# Mutating a nanobody against a Pedobacter helix-turn-helix domain protein

The target was a helix-turn-helix domain protein from Pedobacter, possibly a single domain of it.

Target sequence: MNDSTGKKIKMLRRQKKWAQKDMAGMLDISVPAYSKIECEITDINITRLIQVADVLGVEPCTLLPGHNGDDLLKEENKKLKEKLQYVEKEMMNLQAKLIGMYEAR

Starting nanobody, numbered sequentially along the chain: EVQLVESGGGLVQAGGSLRLSCAASGFTSDRVYMYWYRQAPGKEREWVAAILASGRPFYADSVKGRFTISRDNSKNTVYLQMNSLKPEDTAVYYCNVQLILSPYYTADYWGQGTQVTVSS

In silico complex, binder last:
């Protein structure tokens, strides 16, 4: 989970189905200059990082190497989904018991 | 739950104009990123336009100068004004909202699409 900044940027761009030229246009830079950012040939400065994060719709810190803050949110989301499934199952069990009580003689 | 409903599609002659709307419900956020995509028959879905939470618009090269994206936050609605339409703009147009928390987690919401047909 410790992907480089360039790899994280590439993953987000591909998820949006954007070409490198689309990112370059949004950042107002050349396509070769953008490609160097994804391939990590050029160090990205803080100003550029903020611009990239804004275009991609993420906080700049999520693009830094070793940042795993979203792992906590992802794990909490998984736990909430599991809790929802459990509650839904318990509701079905209770409904079945109620139906059985009404049908008992 | 999040629902996105597109409207405003239809049949128009080349050179004409249409205004698409996407009404969003089921979420409240001042950090909403909204996009328009389109898919012609037998083609892959392609990006058309984006409007960032800041209100900054972006466009694919094929529509730049002809299409305008805008947002009305009071109605939670995004618009795509399409001018100087060409037959190659014929496609189903989709509204998309992406909630991106990291490179590893994205919640995608898509509308059902609205057909735009441009006759020659």

All structures here were modeled, and every binding outcome is a prediction drawn from them rather than a measurement.

## Contacts across the binder's loops

Trial 1 combined R31Y, I100L, S102N and Y105S. Binder R31 had formed a salt bridge with target E59, I100 had rested on target V58, S102 had grazed target L12 and D70, and Y105 had lacked a steady partner. Predicted affinity fell, so the starting design remained the running best. The variant could not be placed reliably on the target, which left the cause unclear.

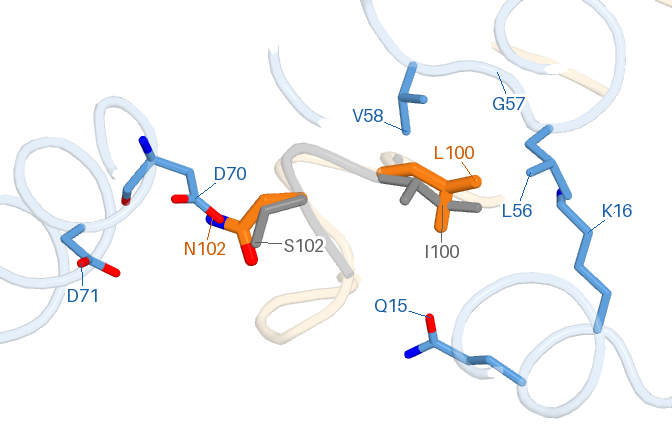
I100L and S102N, overlaid on the earlier pose near target V58 and D70, with old side chains gray, new ones orange and target residues blue. Dashes in these pictures mark polar contacts in a single prediction; the text goes by what most predictions agree on, which may be fewer bonds.

Trial 2 introduced L52K, L101H, S102R and T106Q. Binder L52 had packed against target V55 and T106 had hydrogen-bonded to target Q15, while L101 and S102 had made only glancing contacts. The variant was predicted to bind far worse. No dependable pose emerged, but trading nonpolar leucines for polar side chains may have weakened the packing.

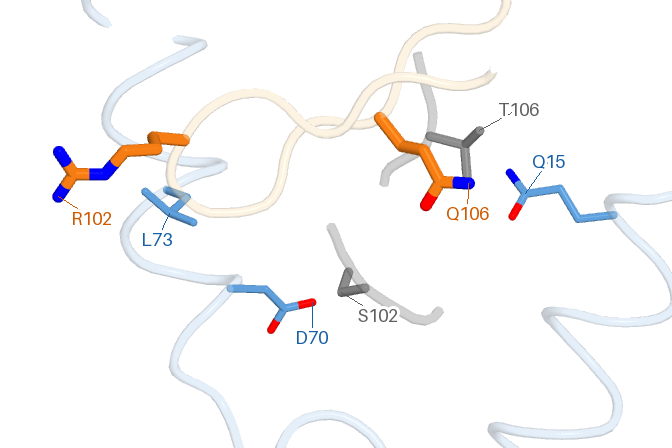
T106Q and S102R, overlaid on the earlier pose near target Q15, D70 and L73.

In trial 3 the mutations were Y33Q, S54I, F58M and Y104R. The binder's Y33, F58 and Y104 had lain against target G57, M26 and M11, respectively, and Y104 had also hydrogen-bonded to target D3. S54 had no regular partner. The result was far inferior by the score. Its geometry was uncertain, though losing so much flat aromatic surface was a plausible cause.

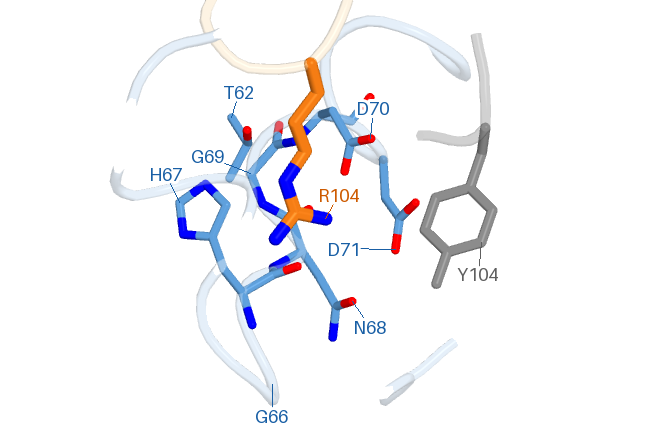
Y104R, overlaid on the earlier pose near target T62, N68 and D70.

## The edges of CDR1 and CDR2

Trial 4 tested A53H alone, at a CDR2 position with no lasting target contact. Predicted affinity was essentially unchanged, and the mutation was not kept. The histidine found no partner either. Elsewhere, binder Y33 gained a hydrogen bond to the backbone of target G57 and binder Y104 settled against target K8, without evident benefit.

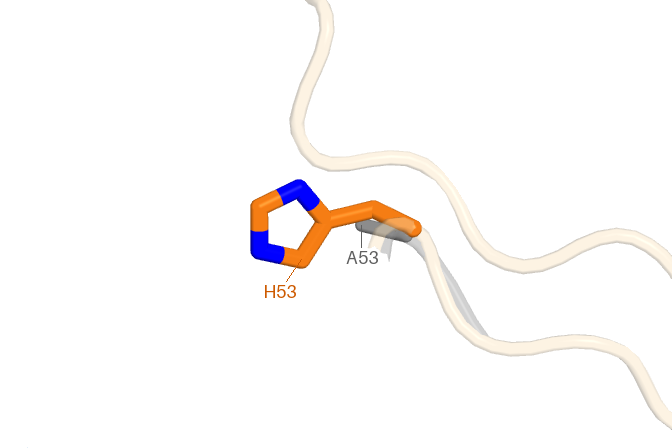
A53H, with the old binder overlaid on the new pose and no target residue near enough to draw.

Trial 5 made R31N, replacing the CDR1 arginine that had paired with target E59. The variant was predicted to bind about as well as the running best, which stayed in place. Asparagine made no steady contact, but binder T28 hydrogen-bonded to target E76, S102 bonded to the backbone of target N68, and Y104 met target K8. Either these contacts compensated or the salt bridge had contributed little, as is common for charge pairs exposed to water.

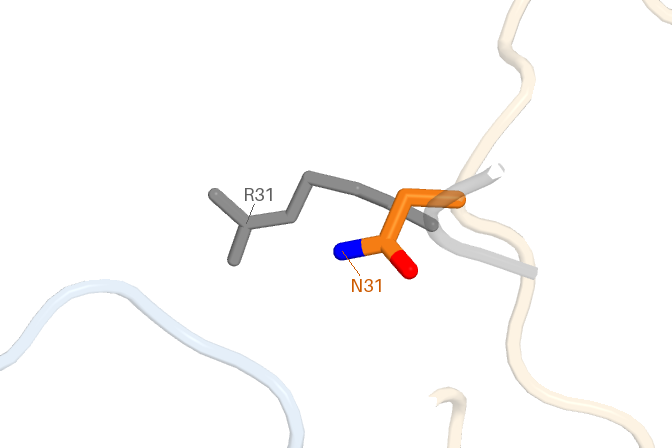
R31N, with the old binder overlaid on the new pose and no target residue within drawing range.

## Side chains facing target W18, M26 and V55 to V58

Trial 6 brought together Y35V, L52K, S102L and P103Q. Binder Y35 had hydrogen-bonded to target K16 and leaned on target W18, L52 had covered target V55, and P103, beside the lightly engaged S102, had nestled against target K8, M11 and L12. The design was inferior by the score and had no trustworthy pose. Valine offers neither tyrosine's reach nor its hydroxyl, which may have contributed.

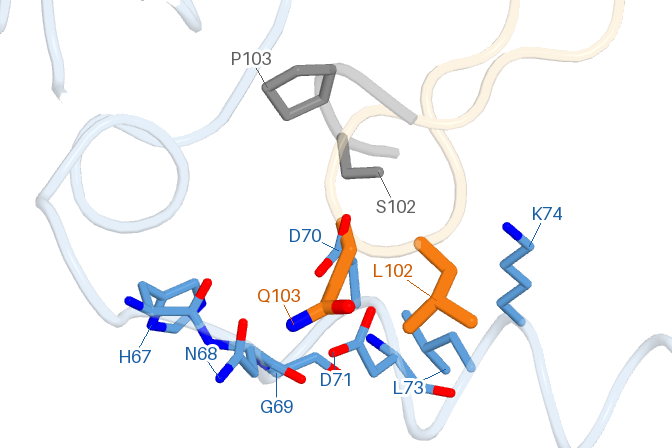
P103Q and S102L, overlaid on the earlier pose near target N68, D70 and L73.

L52H, F58Y, L101T and S102R made up trial 7. Binder L52 and F58 had contacted target V55 and M26, while L101 had brushed target T62 and L73 and S102 had skimmed target L12 and D70. Predicted affinity fell sharply. The new contacts could not be established, but polar groups may have been a poor match for the target's valine and methionine.

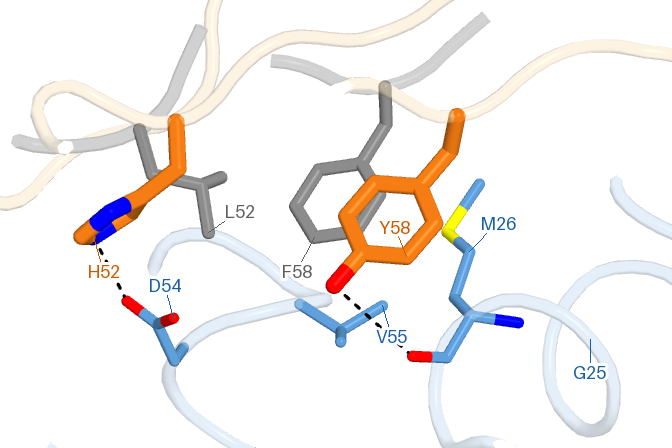
F58Y and L52H beside target G25, M26, D54 and V55.

Trial 8 applied Y33G, I100L, L101E and Y104V. Binder Y33 and I100 had covered target G57 and V58, L101 had made slight contact, and Y104 had engaged target D3 and M11. This variant was predicted to bind much worse, and its placement was unresolved. Glycine removes the side chain and loosens the backbone, so CDR1 may have lost both surface and shape.

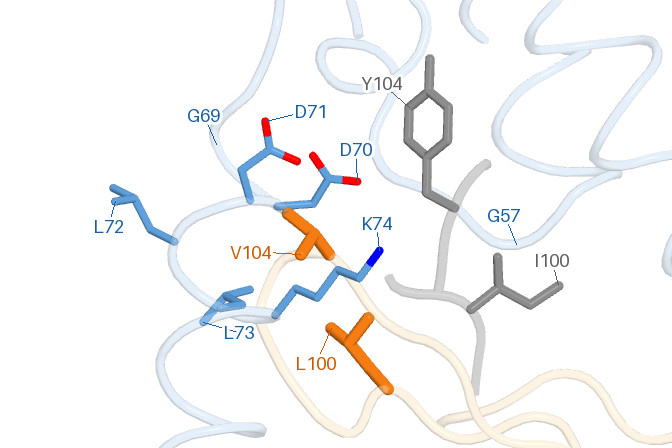
Y104V and I100L, overlaid on the earlier pose near target G57, G69 and L72.

Trial 9 made only L52R, at the binder leucine resting on target V55. It was about level with the running best by the score and was not carried forward. The arginine formed a salt bridge with target D54, and binder Y104 picked up target K8. A charge pair apparently made up for the lost packing, suggesting that position 52 did not strictly need a nonpolar residue.

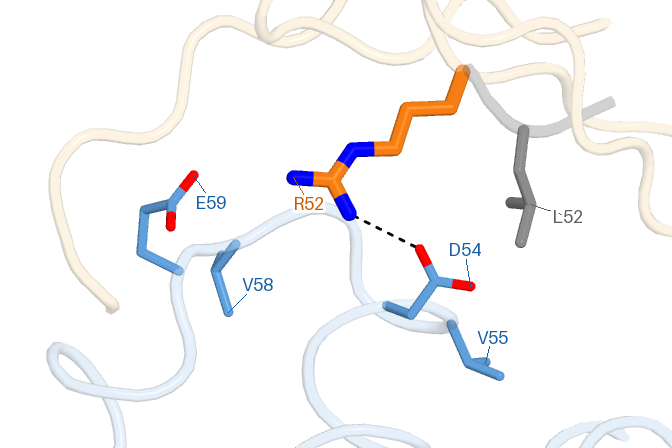
L52R beside target D54, V55, V58 and E59.

Trial 10 combined Y35K, S54L, Y105W and T106L. Binder Y35 had engaged target K16 and W18, and T106 had bonded to target Q15; S54 and Y105 had no consistent partners. Predicted affinity dropped steeply. No clear pose was available, but lysine could have been repelled by target K16, and leucine could not supply threonine's side-chain hydrogen bonding.

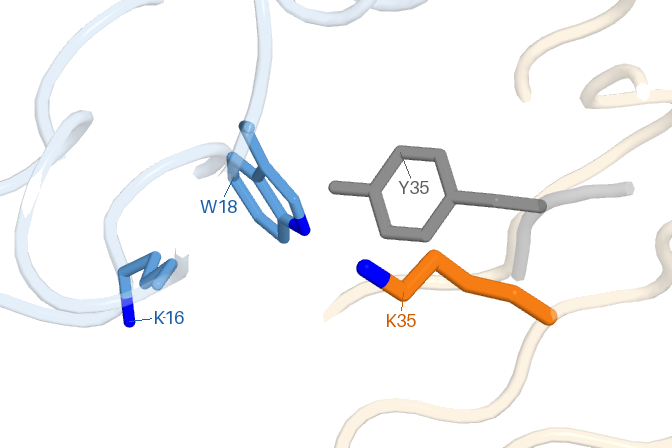
Y35K beside target K16 and W18.

In trial 11, Y33L, Y35R, R56A and F58Q replaced the binder rings lying on target G57, W18 and M26, along with an arginine that had just reached that methionine. The design was far inferior by the score and could not be positioned with confidence. As in trial 3, stripping several aromatic side chains probably spoiled the fit.

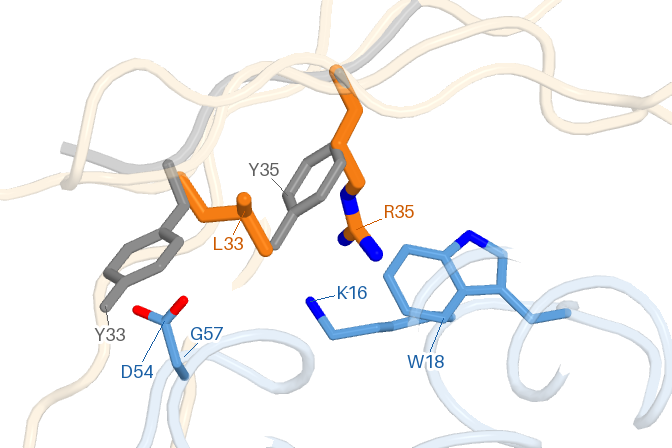
Y33L and Y35R, overlaid on the earlier pose near target K16, W18, D54 and G57.

## CDR3 and its neighboring loops

Trial 12 carried L52F, I100R, L101E and P103R. Binder L52 and I100 had sat on target V55 and V58, P103 on target K8, M11 and L12, and L101 at the fringe. Binding was predicted to be far worse. The pose was undetermined, but charged side chains are costly to bury against nonpolar ones, and removing proline may have relaxed the loop.

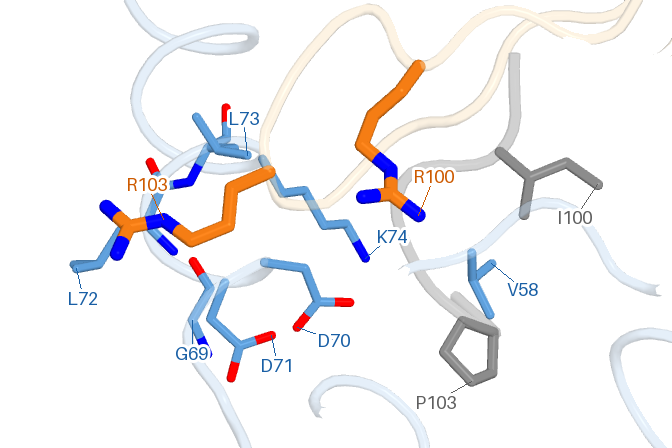
I100R and P103R, overlaid on the earlier pose near target V58, D70 and L73.

Trial 13 tested R31Y, Y35L, F58Y and Y104I. In that order, the original residues had contacted the target at E59, at K16 and W18, at M26, and at D3 and M11. Predicted affinity fell a long way, with no credible pose. Since R31 had been replaceable in trial 5, the aromatic positions were the likelier source of the loss.

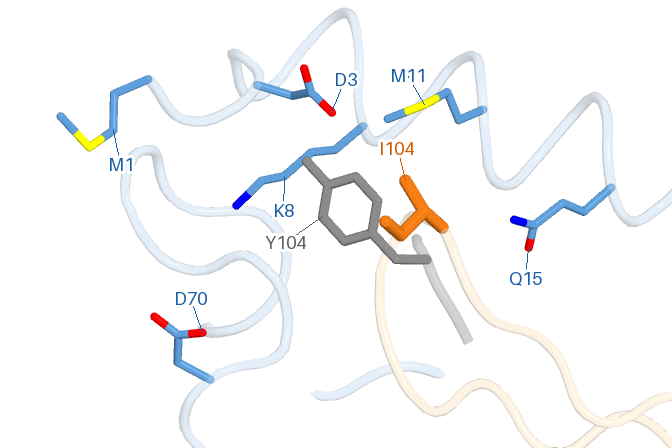
Y104I beside target D3, K8, M11 and Q15.

For trial 14 the mutations were R31K, F58H, Q98E and S102W. Binder R31 had paired with target E59, F58 had met target M26, Q98 had hydrogen-bonded to target K16, and S102 had hardly reached the target. The variant was much inferior by the score, and its contacts were uncertain. Lysine and glutamate looked compatible with the nearby charges, so the polar histidine or bulky tryptophan may have been responsible.

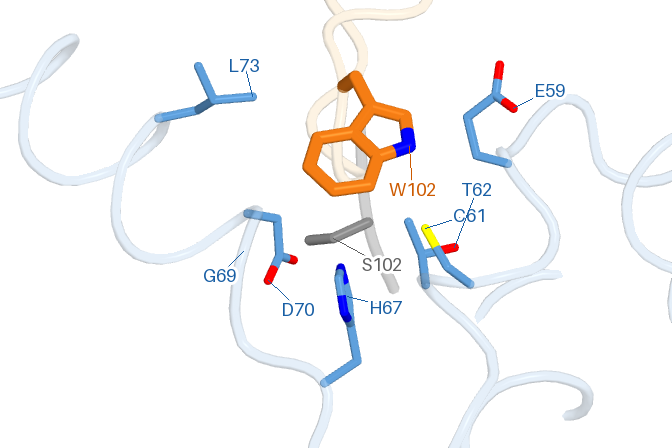
S102W, overlaid on the earlier pose near target E59, T62 and D70.

Trial 15 joined R31Y, L101V, S102E and Y105F. Apart from R31's salt bridge to target E59, these binder residues had touched the target weakly or not at all. The design was predicted to bind far worse and gave no reliable pose. Repulsion between the new glutamate and target D70 was possible, but the old contacts did not explain so large a loss.

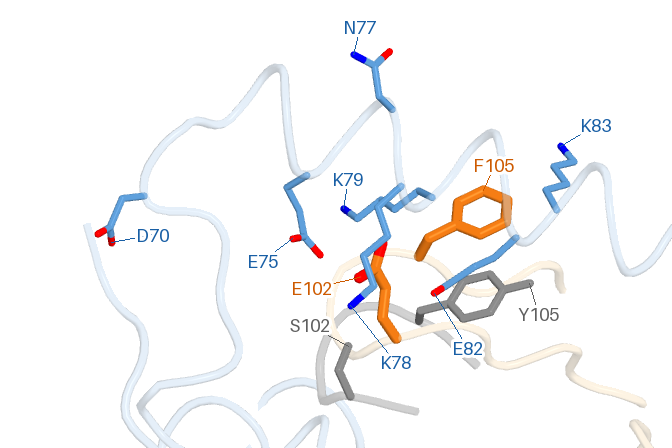
S102E and Y105F beside target D70, E75, K78 and K79.

Trial 16 introduced A50L, S54I, F58R and Y104W. Binder A50 had grazed target W18, S54 had been free, F58 had covered target M26, and Y104 had met target D3 and M11. A large fall in predicted affinity followed. The arrangement was unclear, although leucine may have crowded the target's tryptophan, and arginine may have suited its methionine poorly.

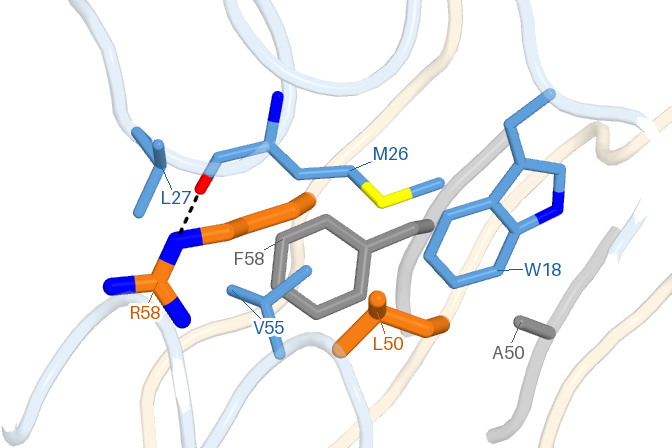
F58R and A50L beside target W18, M26, L27 and V55.

Trial 17 combined A53H, Q98H, I100L and Y105R. Binder Q98 had hydrogen-bonded to target K16 and I100 had rested on target V58, while A53 and Y105 had lacked steady partners. Predicted affinity rose sharply, and this variant became the running best.

The nanobody shifted on the target. Its H53 hydrogen-bonded to target D54, H98 lay against target G57 and bonded to its backbone, L100 spanned target V58 and E59, and R105 brushed target E76. Binder Y37 gained packing against target K16, as did Y104 against target T62 and N68. Histidine offers both a flat ring and hydrogen bonding, which may have suited this partly polar surface. However, A53H alone had changed little and I100L had appeared in inferior variants, so the gain could be credited only to the combination.

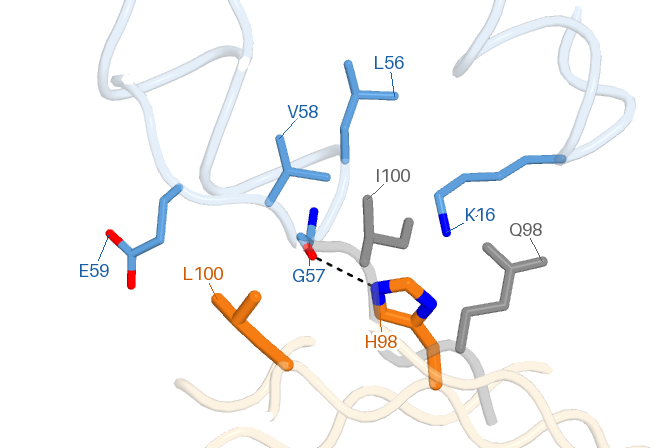
I100L and Q98H near target K16, G57, V58 and E59, with the old binder overlaid on the new pose.

## CDR2 and the surface around target M26 and D54

Trial 18 added Y35M, R56Y, F58L and P103K to the new running best. Binder Y35 had engaged target K16 and W18, and F58 had packed against target M26. R56 had only skimmed that methionine, as P103 had target E59 and T62. The variant was predicted to bind far worse and was dropped. It had no dependable pose, but the loss hinted that nonpolar side chains alone could not stand in for the rings.

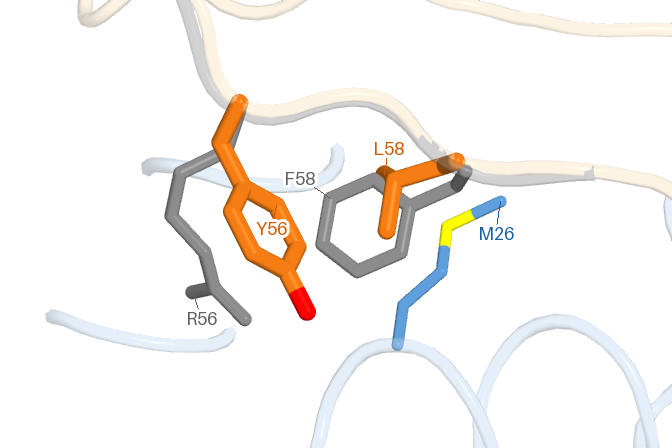
R56Y and F58L, overlaid on the earlier pose near target M26.

Trial 19 made S54D, at a binder serine with no steady target contact. The design was superior by the score and became the running best. The new binder D54 lay close to the target's own D54, normally an unfavorable pairing of like charges. Meanwhile, binder R56 gained a salt bridge with target D54, and binder Y104 lost its packing against target N68. The aspartate may have helped orient R56, though its own contact did not explain the gain.

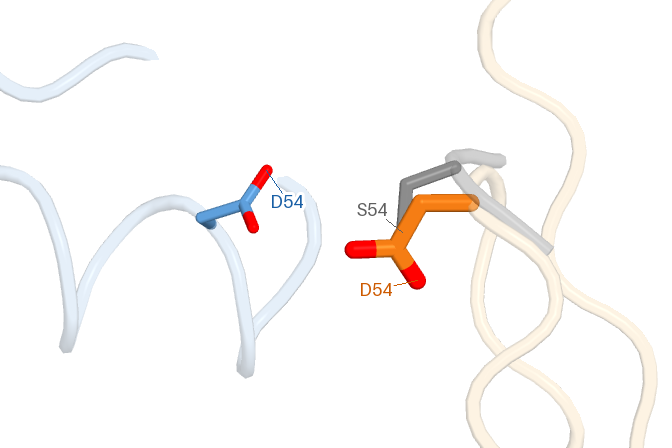
Binder S54D beside target D54.

## The interface as a whole

The best design came from trial 19 and carried A53H, S54D, Q98H, I100L and Y105R. It was predicted to bind far better than the starting nanobody, with moderate confidence in the modeled interface.

Final sequence: EVQLVESGGGLVQAGGSLRLSCAASGFTSDRVYMYWYRQAPGKEREWVAAILHDGRPFYADSVKGRFTISRDNSKNTVYLQMNSLKPEDTAVYYCNVHLLLSPYRTADYWGQGTQVTVSS

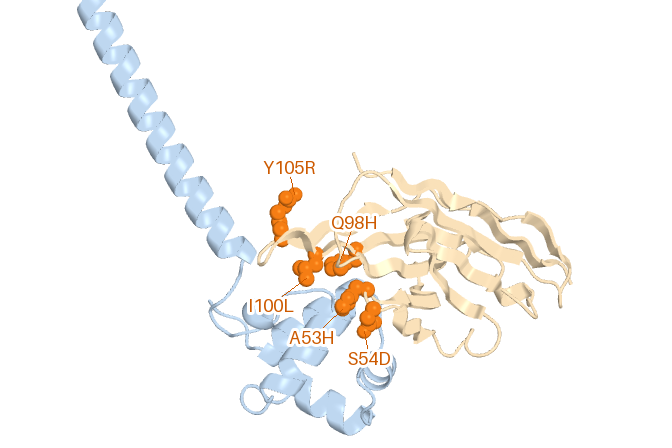
The final complex, with the target pale blue, the binder pale orange and side chains that differ from the start as orange spheres.

The predictions favored an aromatic platform on the binder: Y35 and framework Y37 hydrogen-bonding to target K16, Y35 and framework W47 against target W18, W47 and F58 against target M26, and Y33 over target D54 and G57. Around it, binder L52 covered target V55, D61 paired with target K21, and Y104 ended up against target G69 and L72.

They also favored polar partners for target D54, namely a hydrogen bond from binder H53 and salt bridges from R31 and R56, with aspartate preferred over serine at binder position 54. Along target G57 to E59, the preferred combination placed a hydrogen-bonding ring at binder position 98 and a nonpolar leucine at 100.

The changes to avoid were those that replaced binder Y33, Y35, F58, P103 or Y104, or put charges at positions 100 to 103. Every such variant was predicted to bind worse, although each carried several mutations, so no individual cost was established. A new contact was also no guarantee: the salt bridge from L52R replaced existing packing and left predicted affinity about where it was.